The target is a GatB/YqeY domain-containing protein from Thermodesulfobacteriota.

Target sequence: MNIQELRKTMMLAKKNDPEKSTVLGMLLDAAQKLAKADGNRQAEEKDILAAAKRELKMAHQSIDAGIDVGNTVAILEVFIPRTKGVEETQSIVDALIAKLPEKNPKLMGQVMGKLKKEYGDELDMGITSQMVKNGLMGTENG

Starting minibinder sequence: SSEEEEEEKEILKEMKKMNKIIKKGLGPKQYEYLYQYLQHLLKKFKEDTKIHNVIRFLIRLLIIAWKKFEEEEEKKKKKQ

Predicted structure:
């Protein structure tokens, strides 16, 4: 979604979903501030993505503190590329580890580097890193 | 754990109380007073810390509630 589409979406929500309109307005402002700080350029789609990630971090930290964040997470997640599910992520990780000459925890960085290079933001790196660690260390079940 | 960790817990507990107050609703002048208070409190904490981010988020919730309050007051005037 580009800046013009974001502004249009924000304006369309103004009457029927004021929470959404306010969250999107703050997202737009945050994206514009990032672009201004980066050489005073116009905000781009990458700035919306970066701003959305920062805003989601704040929302999750607020949830941890017991704050009711309403629909903020759902509104902002639209701007984040969807990551693959747990089952698909496990399959990808298992396939990569099976290609290794050995299952050695010292290969953790190399495996994570390959996954990042090939899949980028399509994988949840928190979940992925745990799956890789378990696969390289041979974690016992039970 | 550090004395700083215990202070953080107390501040987060107060932010949770303020969240409940905002959800319950405020009197007409209280929205601006709470906004000014939270803005002042925000300046006491470094950017990109958990406390700072929680306060920033609470200010956003306050703004949303404030706008909703103003919209409801406008509807009441139109029904007179």
């Amino acid at each position: 979604m580009n800046i013009q589409e974001l502004r249009k979406t924000m304006m369309l929500a103004k009457k029927n979903d004021p929470e959404k309109s306010t969250v999107l307005g703050m997202l737009l402002d945050a994206a514009q501030k990032l672009a201004k700080a980066d050489g005073n350029r116009q905000a781009e789609e990458k700035d919306i993505l970066a701003a959305a990630k920062r805003e989601l971090k704040m929302a999750h930290q607020s949830i941890d503190a017991g704050i009711d964040v309403g629909n903020t997470v759902a509104i902002l997640e639209v701007f984040i590329p969807r990551t693959k599910g747990v089952e698909e992520t496990q399959s990808i990780v298992d396939a990569l580890i099976a290609k290794l000459p050995e299952k050695n925890p010292k290969l953790m960085g190399q495996v994570m580097g390959k996954l990042k290079k090939e899949y980028g933001d399509e994988l949840d790196m928190g979940i992925t890193s745990q799956m890789v660690k378990n696969g390289l260390m041979g974690t016992e079940n039970g | 754990s550090s004395e700083e960790e215990e202070e953080e817990k107390e501040i987060l507990k107060e932010m949770k109380k303020m969240n409940k107050i905002i959800k319950k609703g405020l009197g007409p002048k209280q929205y601006e007073y709470l906004y000014q208070y939270l803005q002042h409190l925000l300046k006491k904490f470094k950017e990109d810390t958990k406390i700072h981010n929680v306060i920033r988020f609470l200010i956003r919730l306050l703004i949303i509630a404030w706008k909703k309050f103003e919209e409801e007051e406008e509807k009441k005037k139109k029904k007179q």

All structures and outcomes here are computed predictions, and none has been tested by experiment.

Problem: The starting design is the first reference, against which a mutant is judged. What does E71I, in the binder's third helix, do?

Solution: The change is predicted to be beneficial. Glu71 only grazes target Pro18, whereas isoleucine packs against it, probably because a hydrocarbon side chain suits the nonpolar proline ring. Binder Lys68 also settles against Pro18, and binder Asn53 against target Gln61. This mutant becomes the reference.

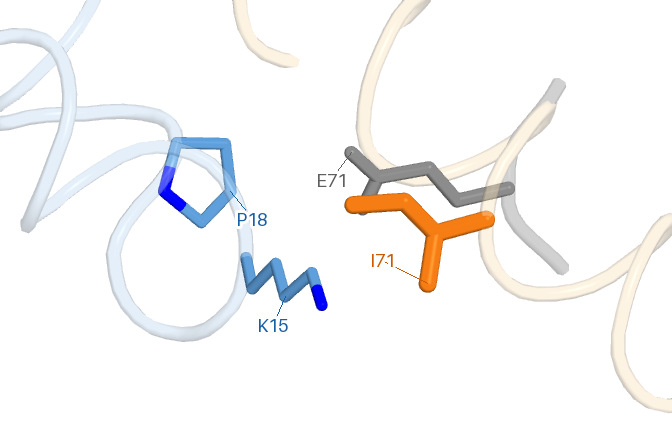
E71I near target Lys15 and Pro18, with the old side chain gray, the new one orange and the target's residues blue. Here and below, any dashes link polar atoms that lie close in one sampled model; the text goes by what most predictions agree on, which may be fewer bonds.

Problem: How does R60Q, midway along the binder's third helix, compare with the reference?

Solution: It comes out ahead in the prediction and is carried forward. Arg60 lies against target Met26 and forms a salt bridge with target Glu55. Glutamine keeps the methionine contact but gives up the bridge. A shorter, neutral side chain may fit here more easily, though the contacts alone do not explain the gain.

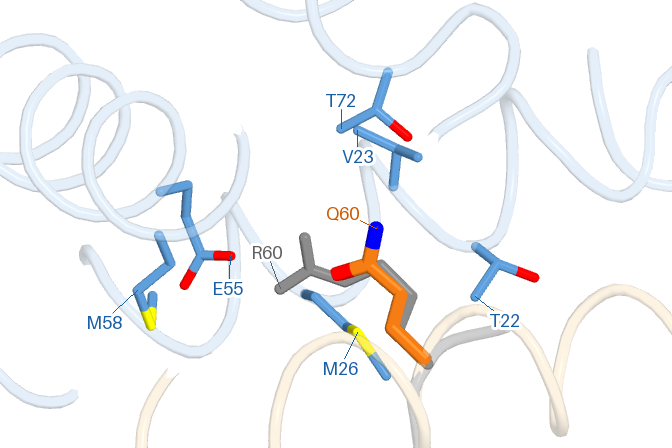
R60Q with target Thr22, Val23, Met26, Glu55, Met58 and Thr72.

Problem: V54T exchanges a methyl group for a hydroxyl in the binder's third helix. What follows?

Solution: Predicted binding is greatly reduced, and the reference stands. Val54 packs against target Ala65, while threonine only brushes target Ser62 and Ile67. Since the two side chains are similar in shape, the likely cost is placing a polar group in a spot that prefers hydrocarbon.

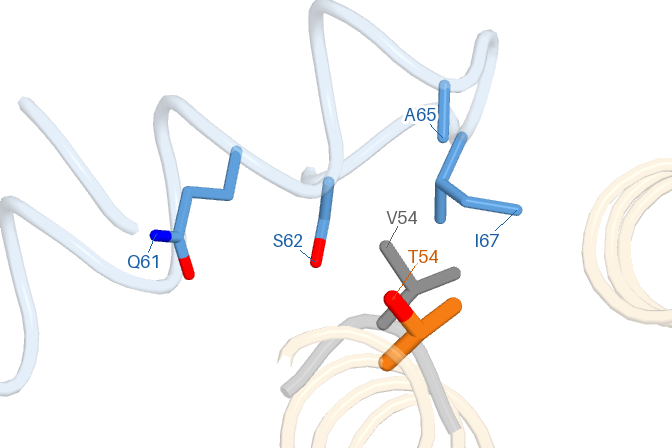
V54T with target Gln61, Ser62, Ala65 and Ile67.

Problem: What is the effect of K68P, in the later part of the binder's third helix?

Solution: It is predicted to be deleterious and is dropped. Lys68 rests on target Pro18, but the new proline has no lasting contact with the target. Binder Ile71 loses Pro18 too, and binder Phe57 shifts from target Ala59 toward Met58 and Ile67. Proline cannot donate a backbone hydrogen bond, so it may distort the helix that presents these residues.

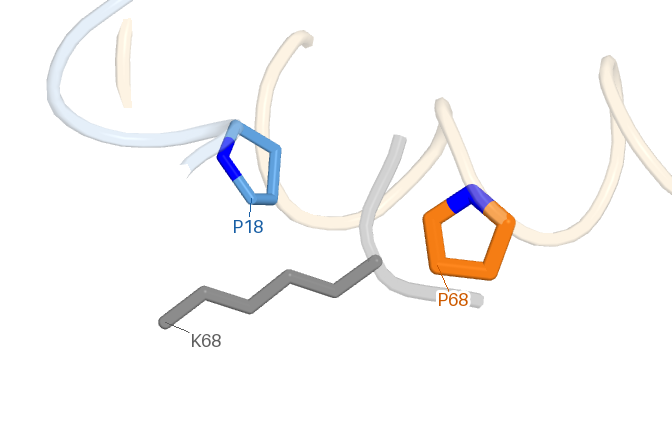
K68P with target Pro18.

Problem: V54S puts serine at binder position 54. How does this mutant fare?

Solution: It falls far behind in the prediction, so valine stays. Packing on target Ala65 gives way to glancing contact with Ser62, Ala65 and Ile67. Binder Asp48 gains a salt bridge to target Arg54 and binder Gln60 a hydrogen bond to target Thr72, without rescuing the mutant. Together with threonine, serine suggests that this position needs nonpolar packing.

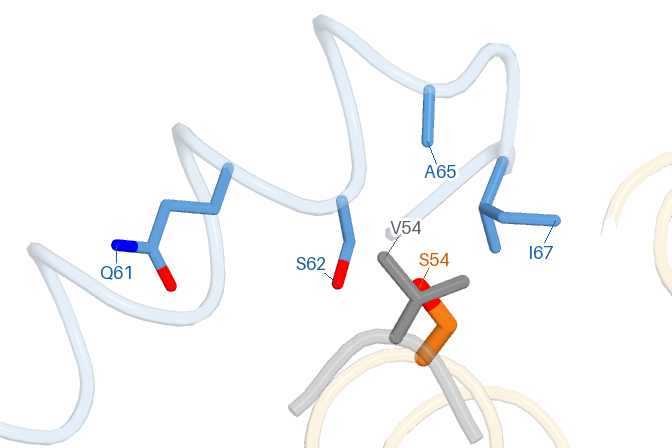
V54S with target Gln61, Ser62, Ala65 and Ile67.

Problem: K50E reverses a charge near the start of the binder's third helix. What is the result?

Solution: The change is expected to reduce affinity and is not kept. Lys50 lightly touches target Gln61 and Asp64, and glutamate retains only the faint contact with Gln61. Even without a salt bridge, a positive charge may be more welcome than a negative one near the target's aspartate.

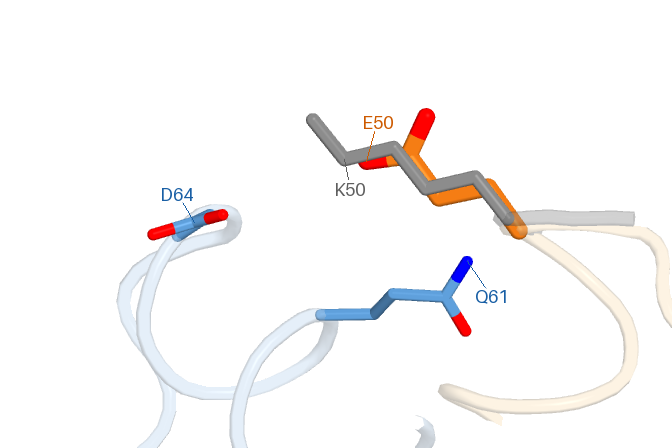
K50E with target Gln61 and Asp64.

Problem: How does L12V, in the binder's first helix, affect the design?

Solution: The mutant is inferior by the score, and leucine is retained. Valine actually packs on target Ala65, which Leu12 only skims in the reference. However, binder Asn19 loses its hydrogen bond to the backbone of target Asp68. Valine is less suited to helices than leucine and may shift this one enough to outweigh the local gain.

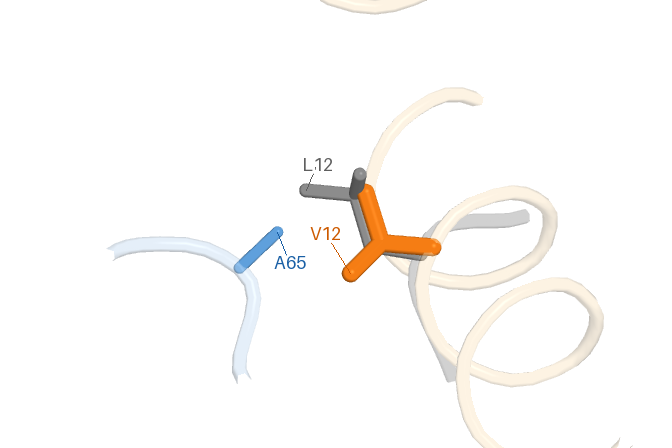
L12V with target Ala65.

Problem: I71V shortens binder residue 71 by one carbon. What happens?

Solution: Predicted binding drops sharply, so Ile71 remains. Isoleucine packs on target Pro18, whereas valine loses that contact and just grazes target Lys15. Being nonpolar is apparently not enough here, as the side chain must also reach the proline ring.

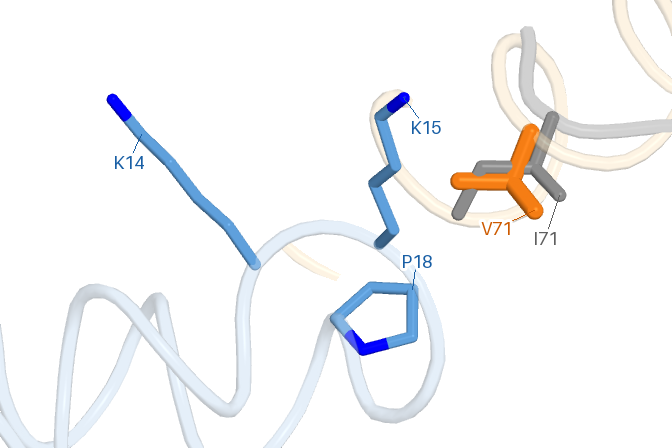
I71V with target Lys14, Lys15 and Pro18.

Problem: What does I64E, in the binder's third helix, do to the prediction?

Solution: It is predicted to be strongly deleterious and is discarded. Ile64 packs against target Glu19 and Thr22. Glutamate still touches Glu19, but loses Thr22 and brings like charges together. Lost nonpolar packing and repulsion probably both contribute, and extra contacts from binder Lys50 and Phe57 do not compensate.

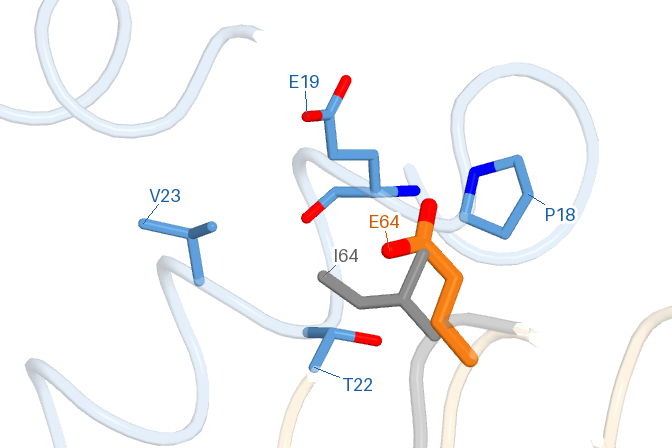
I64E with target Pro18, Glu19, Thr22 and Val23.

Problem: F57I replaces an aromatic ring with a branched aliphatic side chain in the binder's third helix. How does it compare?

Solution: It is expected to enhance affinity greatly, and becomes the reference. Phe57 touches target Ala59, Ser62, Val69 and Thr72. Isoleucine keeps Ala59 and Ser62, gives up Val69 and Thr72, and adds Met58. Binder Val54 now packs on target Ser62, binder Leu58 packs on target Ile67, and binder Asp48 forms a salt bridge with target Arg54. The smaller side chain may let the helix seat more snugly, bringing its neighbours into contact.

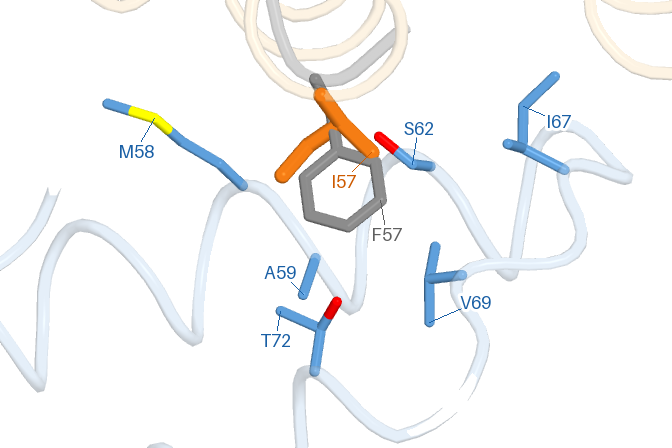
F57I with target Met58, Ala59, Ser62, Ile67, Val69 and Thr72.

Problem: L61E introduces a negative charge into the binder's third helix. What is the outcome?

Solution: The change is predicted to be neutral, and the reference keeps leucine. Both side chains lie against target Val69, and binder Arg56 picks up a contact with target Met26. Glutamate's methylene groups may supply enough packing while its charged tip stays exposed to water.

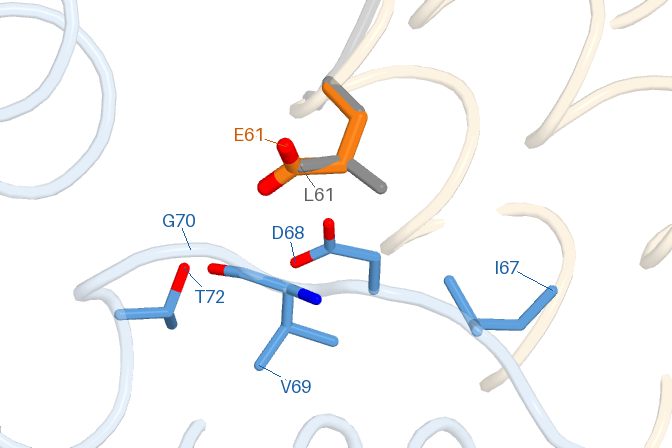
L61E with target Ile67, Asp68, Val69, Gly70 and Thr72.

Problem: How does the binder respond to R56D, a charge reversal in its third helix?

Solution: Predicted binding is reduced, so arginine stays. Arg56 forms a salt bridge with target Glu55 and packs on target Met58. Aspartate keeps only the methionine contact, and binder Lys67 also loses its packing on target Pro18. The broken bridge is the likely cause, particularly as Gln60 has already replaced the binder's other arginine partner for Glu55.

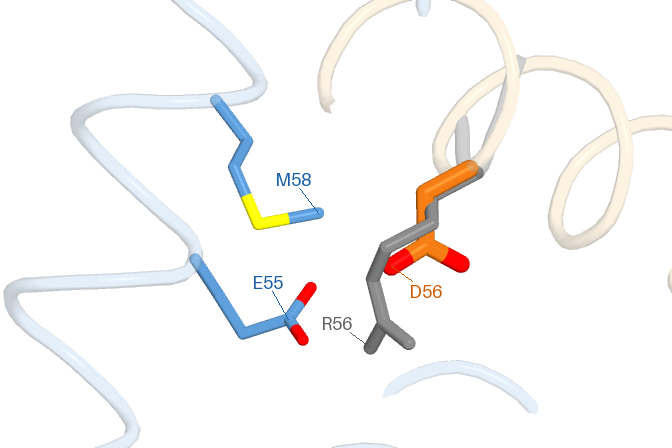
R56D with target Glu55 and Met58.

Problem: N53K adds a positive charge early in the binder's third helix. How does it fare?

Solution: It comes out behind in the prediction and is set aside. Like Asn53, lysine packs on target Met58 and hydrogen bonds to target Gln61, but its charge sits close to target Lys57. The salt bridge from binder Asp48 to target Arg54 also disappears. Repulsion plausibly makes lysine a poorer choice than the neutral amide.

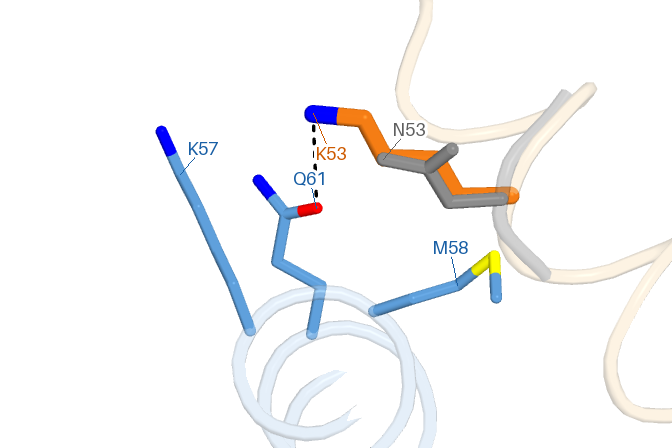
N53K with target Lys57, Met58 and Gln61.

Problem: I57Y places tyrosine at binder position 57. What is the effect?

Solution: The mutant is far inferior by the score, and Ile57 is kept. Tyrosine retains target Ser62 but trades Met58 and Ala59 for Val69 and Thr72, hydrogen bonding to Thr72 and to the Val69 backbone. Binder Gln60 meanwhile loses its own bond to Thr72. As with phenylalanine, the ring may be too bulky for close seating, and new hydrogen bonds do not make up for it.

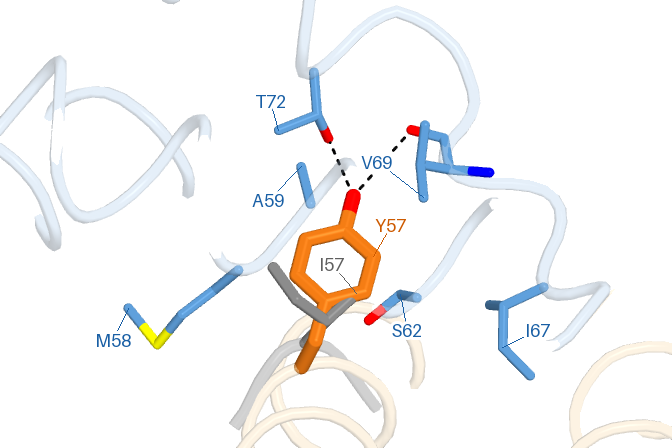
I57Y with target Met58, Ala59, Ser62, Ile67, Val69 and Thr72.

Problem: What happens when I64K puts a positive charge at binder position 64?

Solution: The change is expected to reduce affinity severely and is dropped. Lysine keeps isoleucine's contacts with target Glu19 and Thr22, adding a salt bridge to Glu19 and a hydrogen bond to target Thr72. Yet binder Gln60 switches its hydrogen bond from Thr72 to target Glu55, and binder Lys67 loses its packing on target Pro18 and its bond to Thr22. Since both charges fare badly, the site probably favors a compact nonpolar side chain.

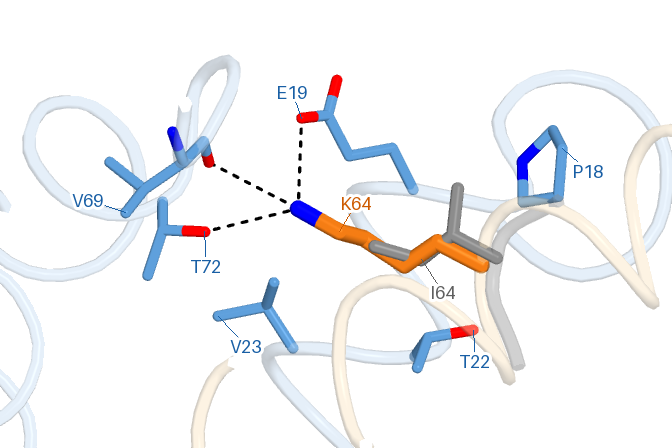
I64K with target Pro18, Glu19, Thr22, Val23, Val69 and Thr72.

Problem: K23R exchanges one basic residue for another in the binder's first helix. What follows?

Solution: Predicted binding is essentially unchanged, and Lys23 remains. Either side chain packs against target Asp68 and forms a salt bridge with it, which suggests that the charge matters more than the group carrying it.

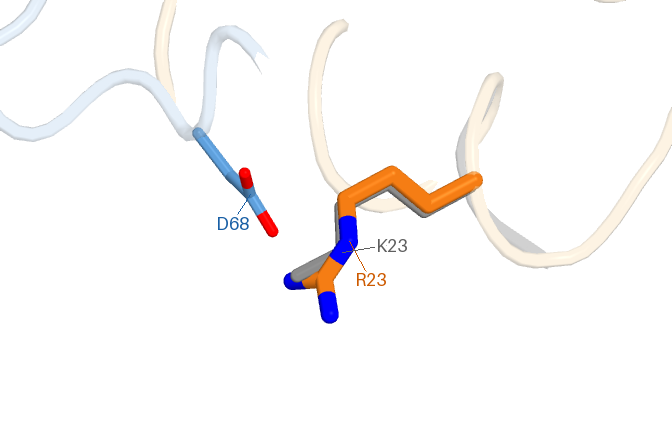
K23R with target Asp68.

Problem: How does I71L, which moves the branch point of binder residue 71, compare with the reference?

Solution: It comes out about level in the prediction, so isoleucine stays. Leucine packs on target Pro18 as isoleucine does. Both appear to have the reach that valine lacks and the nonpolar surface that glutamate offers less of.

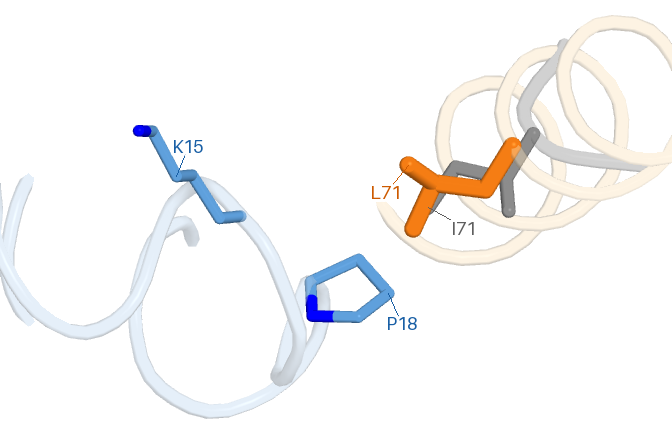
I71L with target Lys15 and Pro18.

Problem: What does I63L, in the binder's third helix, do?

Solution: It is predicted to be neutral and is not carried forward. Ile63 packs on target Thr22, while leucine only brushes Thr22 and Met26. Binder Gln60 gains packing on target Val23, which may offset the looser contact.

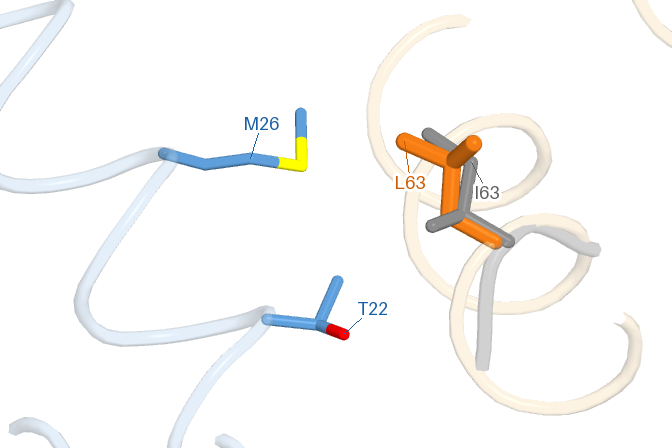
I63L with target Thr22 and Met26.

The best design overall carries E71I+R60Q+F57I. It is far superior to the starting design by the score, and its interface is predicted with confidence.

Final sequence: SSEEEEEEKEILKEMKKMNKIIKKGLGPKQYEYLYQYLQHLLKKFKEDTKIHNVIRILIQLLIIAWKKFEIEEEKKKKKQ

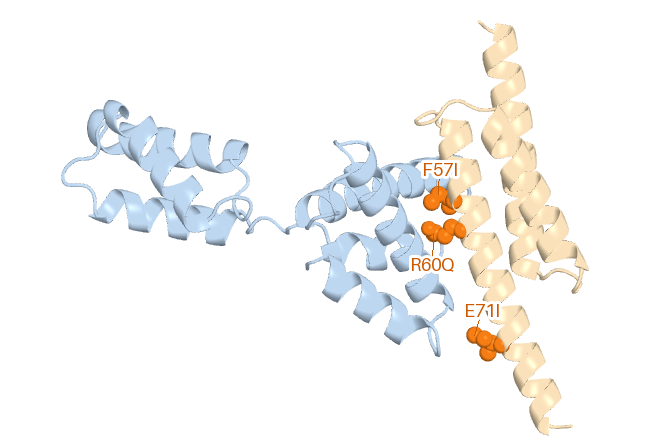
The final complex, with the target pale blue, the binder pale orange and the side chains that differ from the start as orange spheres.

The predictions favor a binder whose third helix presents well-fitted aliphatic side chains to the target. They favor isoleucine over an aromatic ring at binder position 57, against target Met58, Ala59 and Ser62. Nonpolar residues do best at position 54, where valine meets target Ser62, and at position 64, where isoleucine meets target Glu19 and Thr22. Position 71 needs the reach of isoleucine or leucine to cover target Pro18, which binder Lys67 and Lys68 also contact.

Among the polar positions, the predictions favor arginine at 56 for target Glu55, neutral asparagine at 53 for target Gln61, and glutamine at 60 for target Met26 and Thr72. In the first helix, lysine or arginine at 23 pairs with target Asp68, whose backbone also bonds to binder Asn19. Position 61 tolerates glutamate, and position 63 tolerates leucine.

The changes to avoid, as modelled, are serine or threonine at binder position 54, either charge at 64, acidic residues at 50 or 56, lysine at 53, proline at 68, and valine at 12 or 71. An added hydrogen bond or salt bridge is no guarantee of better predicted binding on this target, where the fit of the nonpolar side chains appears to count for more.